Biochemist: The target is the FAD assembly factor SdhE from Paracoccus: METPENRLKRLRMRSWRRGMKEMDLILGPFADAELAGLTDALLADYEQLLAENDQDLYRWIVARSRHEAAGPEALSALLDRIAASAFGRFGPDDRHFTNMPAKTRAD

The starting minibinder has 90 residues: SEEEREVELFARVLREVKEELEELDRRAERELEGIDKDELDRLADAGNLEGLSPREAAHLYIYAGYYGEAYRRLRRRLRRERERRERERQ

Structure prediction before any mutation:
């Protein structure tokens, strides 16, 4: 049985390890900063979002940052939040990466 | 719009550093040599992170370390470019 904590760890890992560098660097920091604050319903939507193709996701996220409708309607709230996180002036701080052990930071 | 400028900046900076980030990926892969990465991903997808061996756990943290470094480099370059554009607007 998956605990809530292990669910968040799994989703963070899936967010950081995509297959397209743009999406690694958009979803990974978003997940570390915001997943713990999502409702269970939004987390389920996020799991659905992670199943989408990376090139489609990138295109949708870019369109949402320009206030254009794109992507599945059920994911629109998340796509808007992800776009704001990735392209806003105040992106996530890299100090909040919970998957990064302190010993591995080179500087 | 400000959002359009930030998207353009992100794409440009990422393109400029992409080879650098790919080198970090290659270094991560070398450190993970001999580990079945597909099995690691399967265990994590099944939510079985508490069952990982110490070696498997270390490899997940190595990935996180290299991805964190990639993100820091991207953010540093974005910050420098924003500061440059602010000066030019004055």
């Amino acid at each position: 049985m998956e605990t809530p904590e292990n669910r968040l760890k799994r989703l963070r890992m899936r967010s950081w390890r995509r297959g397209m560098k743009e999406m690694d660097l958009i979803l990974g920091p978003f997940a570390d900063a915001e997943l713990a604050g999502l409702t269970d319903a939004l987390l389920a939507d996020y799991e659905q979002l992670l199943a989408e193709n990376d090139q489609d996701l990138y295109r949708w996220i870019v369109a949402r940052s320009r206030h254009e409708a794109a992507g599945p309607e059920a994911l629109s709230a998340l796509l808007d939040r992800i776009a704001a996180s990735a392209f806003g002036r105040f992106g996530p701080d890299d100090r909040h990466f919970t998957n990064m052990p302190a010993k591995t930071r080179a500087d | 719009s400000e959002e359009e400028r930030e998207v353009e900046l992100f794409a440009r900076v990422l393109r400029e550093v992409k080879e650098e980030l790919e080198e970090l990926d290659r270094r991560a892969e070398r450190e993970l040599e001999g580990i079945d990465k597909d099995e690691l991903d399967r265990l994590a997808d099944a939510g079985n992170l508490e069952g990982l061996s110490p070696r498997e756990a270390a490899h997940l943290y190595i990935y996180a370390g290299y991805y964190g470094e990639a993100y820091r480099r991207l953010r540093r370059r974005l910050r420098r470019e924003r500061e440059r554009r602010e000066r030019e607007r004055q």

Where do they meet?

Structural biologist: Binder helix 1 lies along target K21, E22, I26, V62 and F87. Helix 2 and the following loop meet the target from N6 to R17, while helix 3 covers target W16, L25 and P29. All structures and outcomes here are computed, not measured.

Biochemist: Each design builds on the best so far, the parent. In which direction does F10Y/Y67W push binding?

Structural biologist: Binder F10 rests on target I26 and F87, and binder Y67 on target W16 and R17. Predicted binding goes downward. No reliable pose emerges; either larger ring might crowd its site.

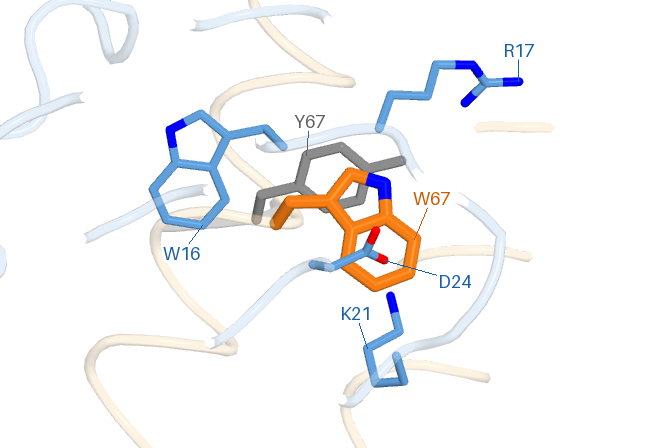
Y67W is overlaid on the parent's pose near target W16, R17, K21 and D24, with the old side chain gray, the new orange and target residues blue. These views use one predicted model apiece and draw its polar contacts as dashes; the description keeps to bonds found in a majority of the models.

Biochemist: True or false: G65A binds less tightly than the parent.

Structural biologist: G65, in helix 3, grazes target M100 and T104. True, it is predicted to bind less tightly. Its placement is uncertain; perhaps this parent leaves little room for a methyl group.

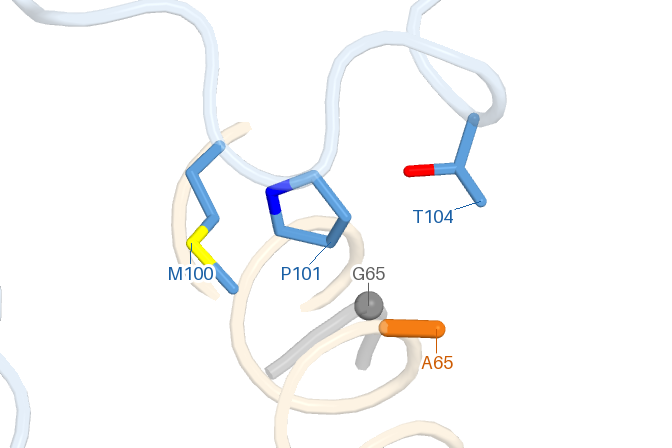
G65A is shown with target M100, P101 and T104.

Biochemist: What does L49P/A64V do to affinity?

Structural biologist: Loop residue L49 lies against target K9 and R10, while binder A64 brushes target M100. The pair lowers predicted affinity. There is no dependable pose, but proline could distort the loop, or branched valine could strain helix 3.

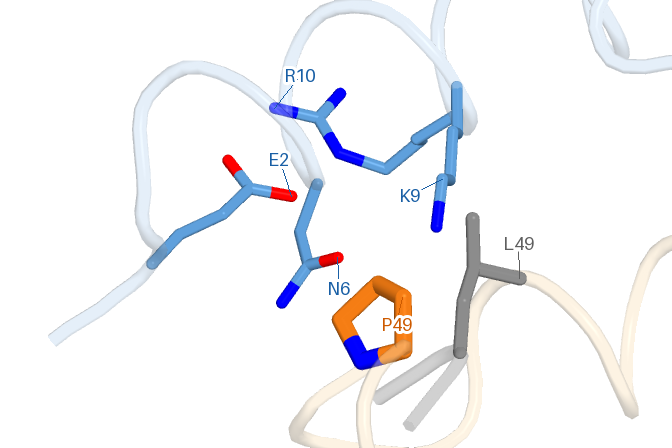
L49P is shown with target N6, K9 and R10.

Biochemist: Which way does R15E push binding?

Structural biologist: R15, in helix 1, has no lasting target contact. Predicted binding stays about put, and the parent stands. Glutamate finds no partner either, probably why the charge reversal is tolerated.

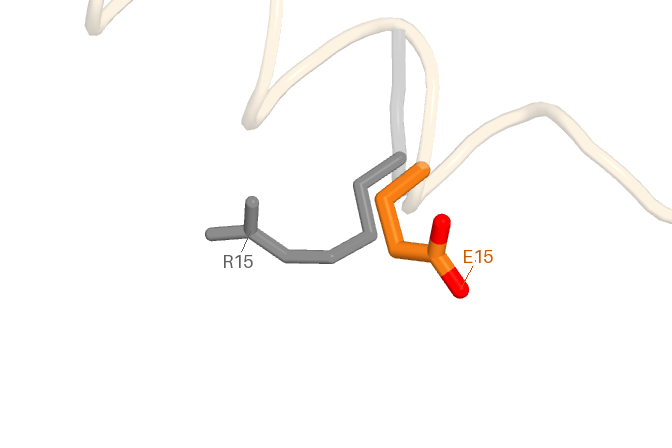
R15E is shown with no target residue close enough to draw.

Biochemist: True or false: V7I/D25E binds less tightly.

Structural biologist: Binder V7 nestles against target V62 and F87, and binder D25 forms a salt bridge with target K21. True, by prediction. The binder has no convincing placement. Both swaps keep the chemistry but add a carbon, so size may matter at either site.

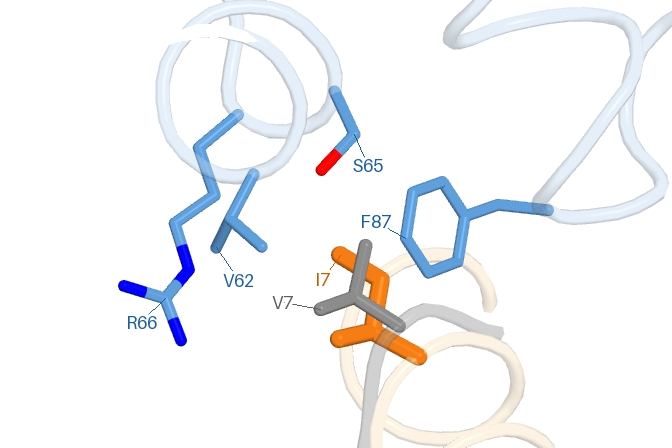
V7I is shown with target V62, S65, R66 and F87.

Biochemist: What does E86Q do to affinity?

Structural biologist: E86, late in helix 3, has no steady partner in this parent. The swap lowers predicted affinity and leaves the pose uncertain. The contacts don't explain why.

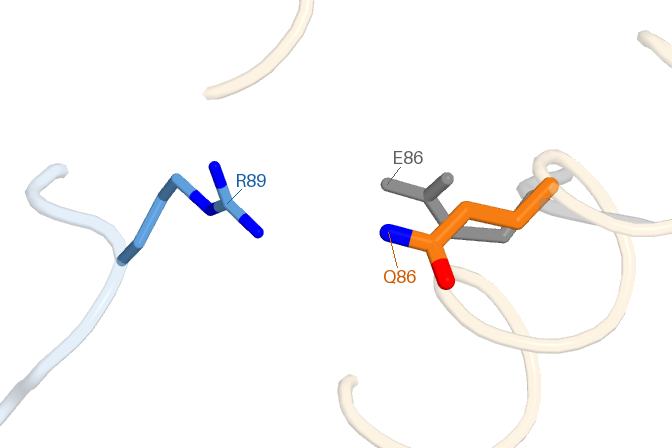
E86Q is overlaid on the parent's pose near target R89.

Biochemist: In which direction does G68P push binding?

Structural biologist: G68 lightly touches target F97 and M100. Modelled binding goes downward, with no trustworthy pose. Proline lacks the backbone hydrogen a helix needs and probably disrupts helix 3.

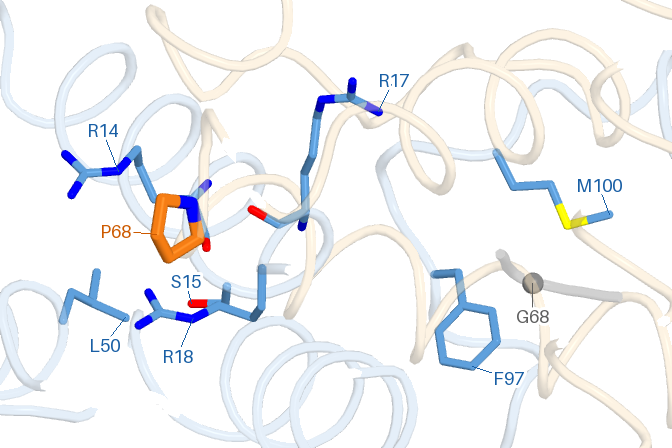
G68P is overlaid on the parent's pose near target R14, R17, F97 and M100.

Biochemist: True or false: L49F/Y61E binds less tightly.

Structural biologist: Binder L49 contacts target K9 and R10, and Y61, in helix 3, contacts target P101. False; it is predicted to bind far more tightly and becomes the parent. F49 keeps both partners and adds target N6, which also hydrogen-bonds to the binder's G47 backbone. E61 only skims target N99 and M100. The broad ring plausibly suits the long lysine and arginine stems, though neither swap can be credited alone.

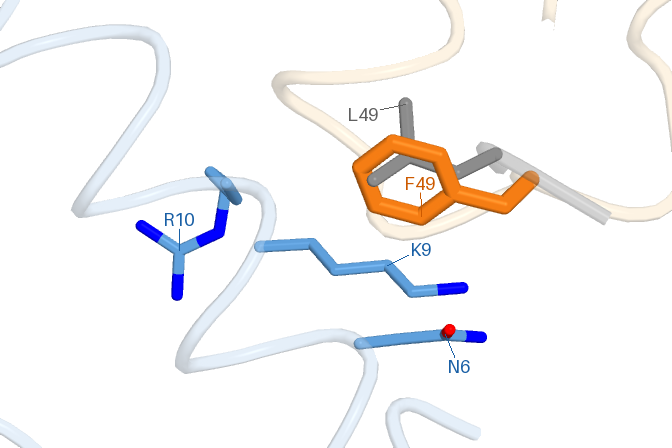
L49F is shown with target N6, K9 and R10.

Biochemist: What does Y71L do to affinity?

Structural biologist: Y71, in helix 3, sits against target P29, P92 and F97. The swap lowers predicted affinity. Leucine touches target F90 instead, the pose shifts, and helix 1 trades contacts with target I26, V62 and R66 for others. The aromatic ring probably helps seat the whole binder.

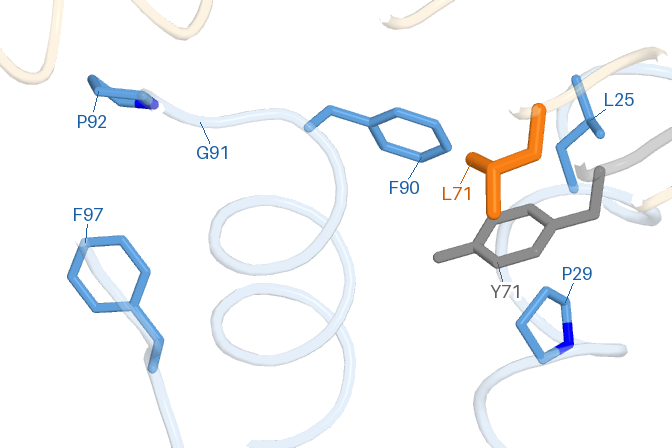
Y71L is shown with target P29, F90, P92 and F97.

Biochemist: Which way does E4Y push binding?

Structural biologist: E4, early in helix 1, leans on target R66. Computed binding goes downward. Tyrosine still touches that arginine, but the pose moves and binder Y71 loses target P92 and F97. A negative charge likely suits this spot better.

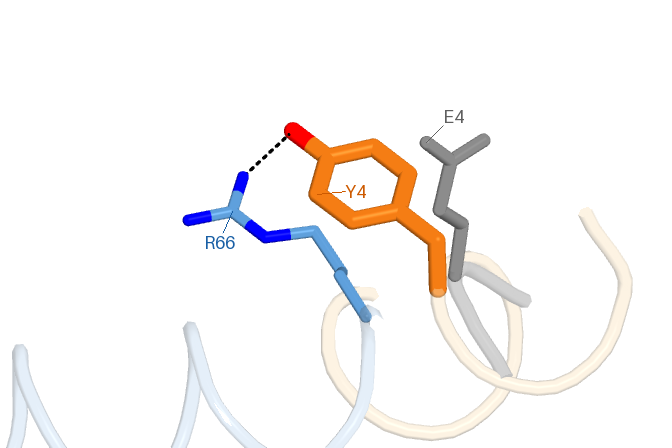
E4Y is shown with target R66.

Biochemist: True or false: G65A, on the current parent, binds less tightly.

Structural biologist: G65 now just grazes target M100. False; predicted binding is tighter, and the swap is kept. Alanine makes no steady contact, so contacts don't explain the gain. It may stabilize helix 3, but its earlier loss suggests a dependence on L49F/Y61E.

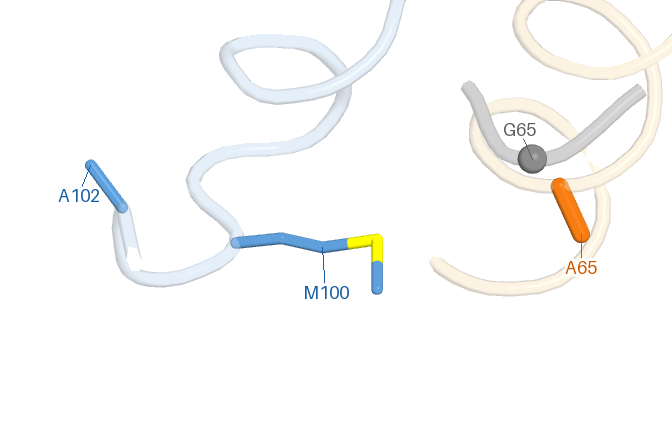
G65A is shown with target M100 and A102.

Biochemist: What does L21W do to affinity?

Structural biologist: Binder L21, in helix 1, brushes target K21 and L25. The swap lowers predicted affinity sharply. Tryptophan presses on target K21, D24 and L25, but binder L14 loses target K21 and binder Y67 loses target R17. Its bulk probably disturbs the neighboring fit.

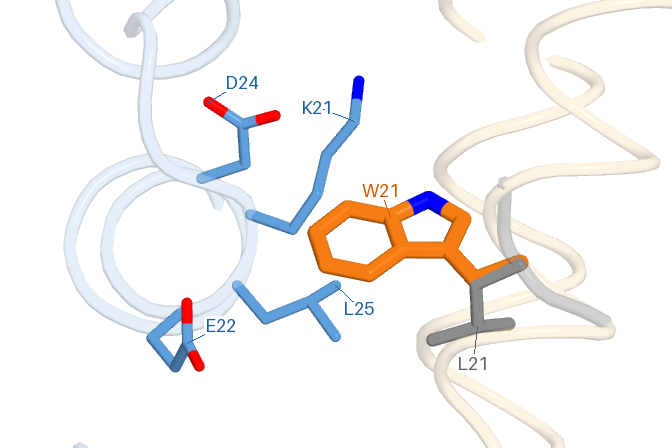
L21W is shown with target K21, E22, D24 and L25.

Biochemist: In which direction does F49G push binding?

Structural biologist: F49 spans target N6, K9 and R10. Predicted binding goes steeply downward. No reliable pose remains; glycine removes the packing surface and probably loosens the loop.

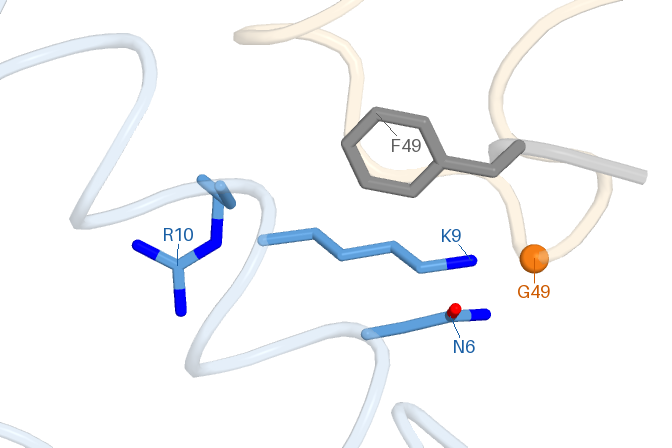
F49G is overlaid on the parent's pose near target N6, K9 and R10.

Biochemist: True or false: Y67Q binds less tightly.

Structural biologist: Y67, in helix 3, lies on target W16 and R17. False; it is predicted to bind more tightly and is carried forward. Glutamine still touches target W16 and hydrogen-bonds to its backbone. Binder A65 and E69 gain target M100, though binder E86 loses a salt bridge with target R89. A slimmer polar side chain seems better able to reach that backbone.

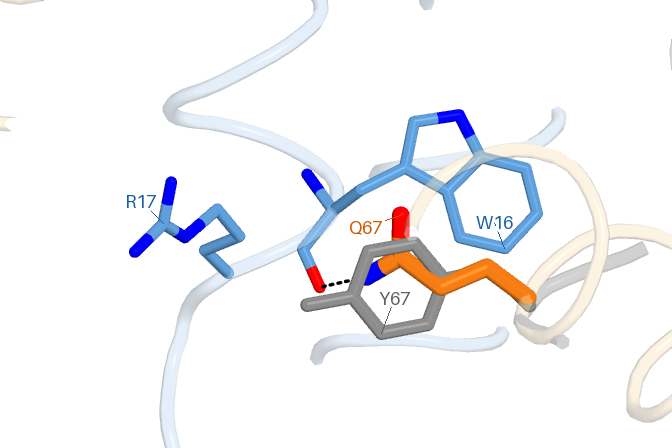
Y67Q is shown with target W16 and R17.

Biochemist: What does A11R do to affinity?

Structural biologist: A11, in helix 1, scarcely reaches target Y58. Predicted affinity holds roughly steady, so the parent stays. Arginine hydrogen-bonds to that tyrosine, but binder L14 loses target K21 and binder E69 loses target M100, perhaps cancelling the benefit.

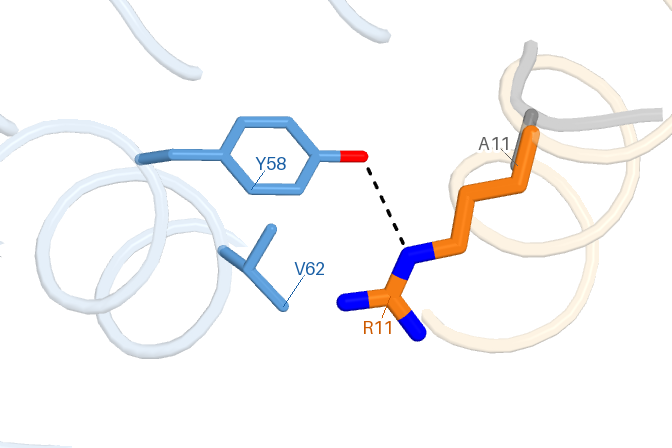
A11R is shown with target Y58 and V62.

Biochemist: Which way does V17M/E56N push binding?

Structural biologist: Neither V17, in helix 1, nor E56, in helix 3, touches the target consistently. Predicted binding goes upward, and both swaps are kept. The new residues also lack steady contacts, yet binder Q67 gains hydrogen bonds to target K21 and D24, and binder L21 replaces L14 against target K21. The effect is probably indirect and could come from either swap.

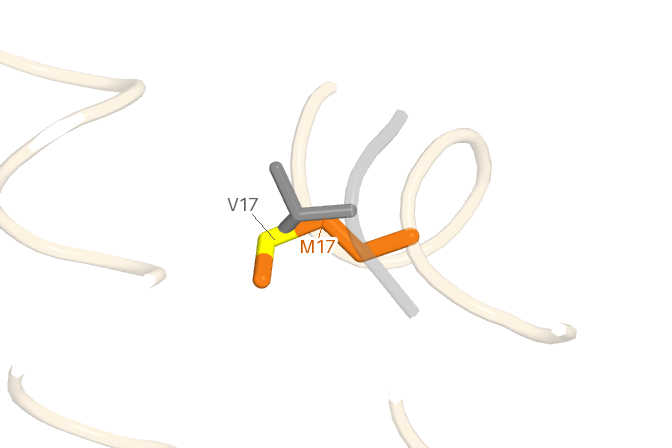
V17M is shown with no target residue close enough to draw.

Biochemist: Which design is best overall?

Structural biologist: The one carrying V17M/L49F/E56N/Y61E/G65A/Y67Q, with a confidently modelled interface and far better predicted binding than the start: SEEEREVELFARVLREMKEELEELDRRAERELEGIDKDELDRLADAGNFEGLSPRNAAHLEIYAAYQGEAYRRLRRRLRRERERRERERQ

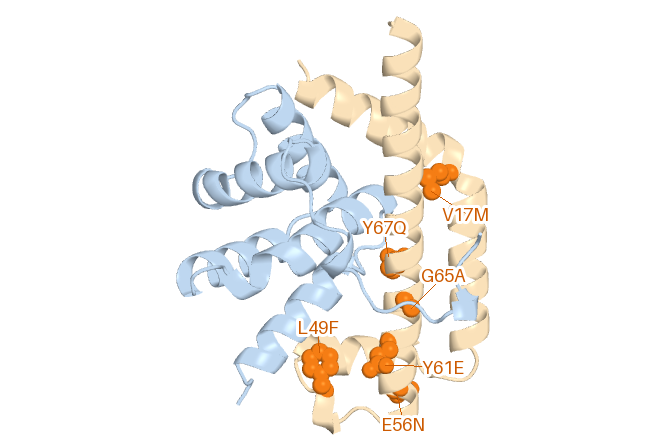
The final complex shows the target in pale blue, the binder in pale orange and the changed side chains as orange spheres.

Biochemist: So what does this target want from a binder?

Structural biologist: The predictions favor a large hydrophobic residue at binder position 49, against target N6, K9 and R10; glutamine at 67, hydrogen-bonding to target W16, K21 and D24; and an aromatic ring at 71, against target P29 and F97. They favor glutamate at 4, beside target R66, and alanine at 65 only in the later background.

The best model also keeps hydrophobic V7 and F10 against target F87, and acidic D25 and D41 paired with target K21 and R17, though no design tests these singly. The predictions argue against tryptophan at binder position 21, proline at 68 and glycine at 49, and against gaining one contact at the expense of the surrounding fit.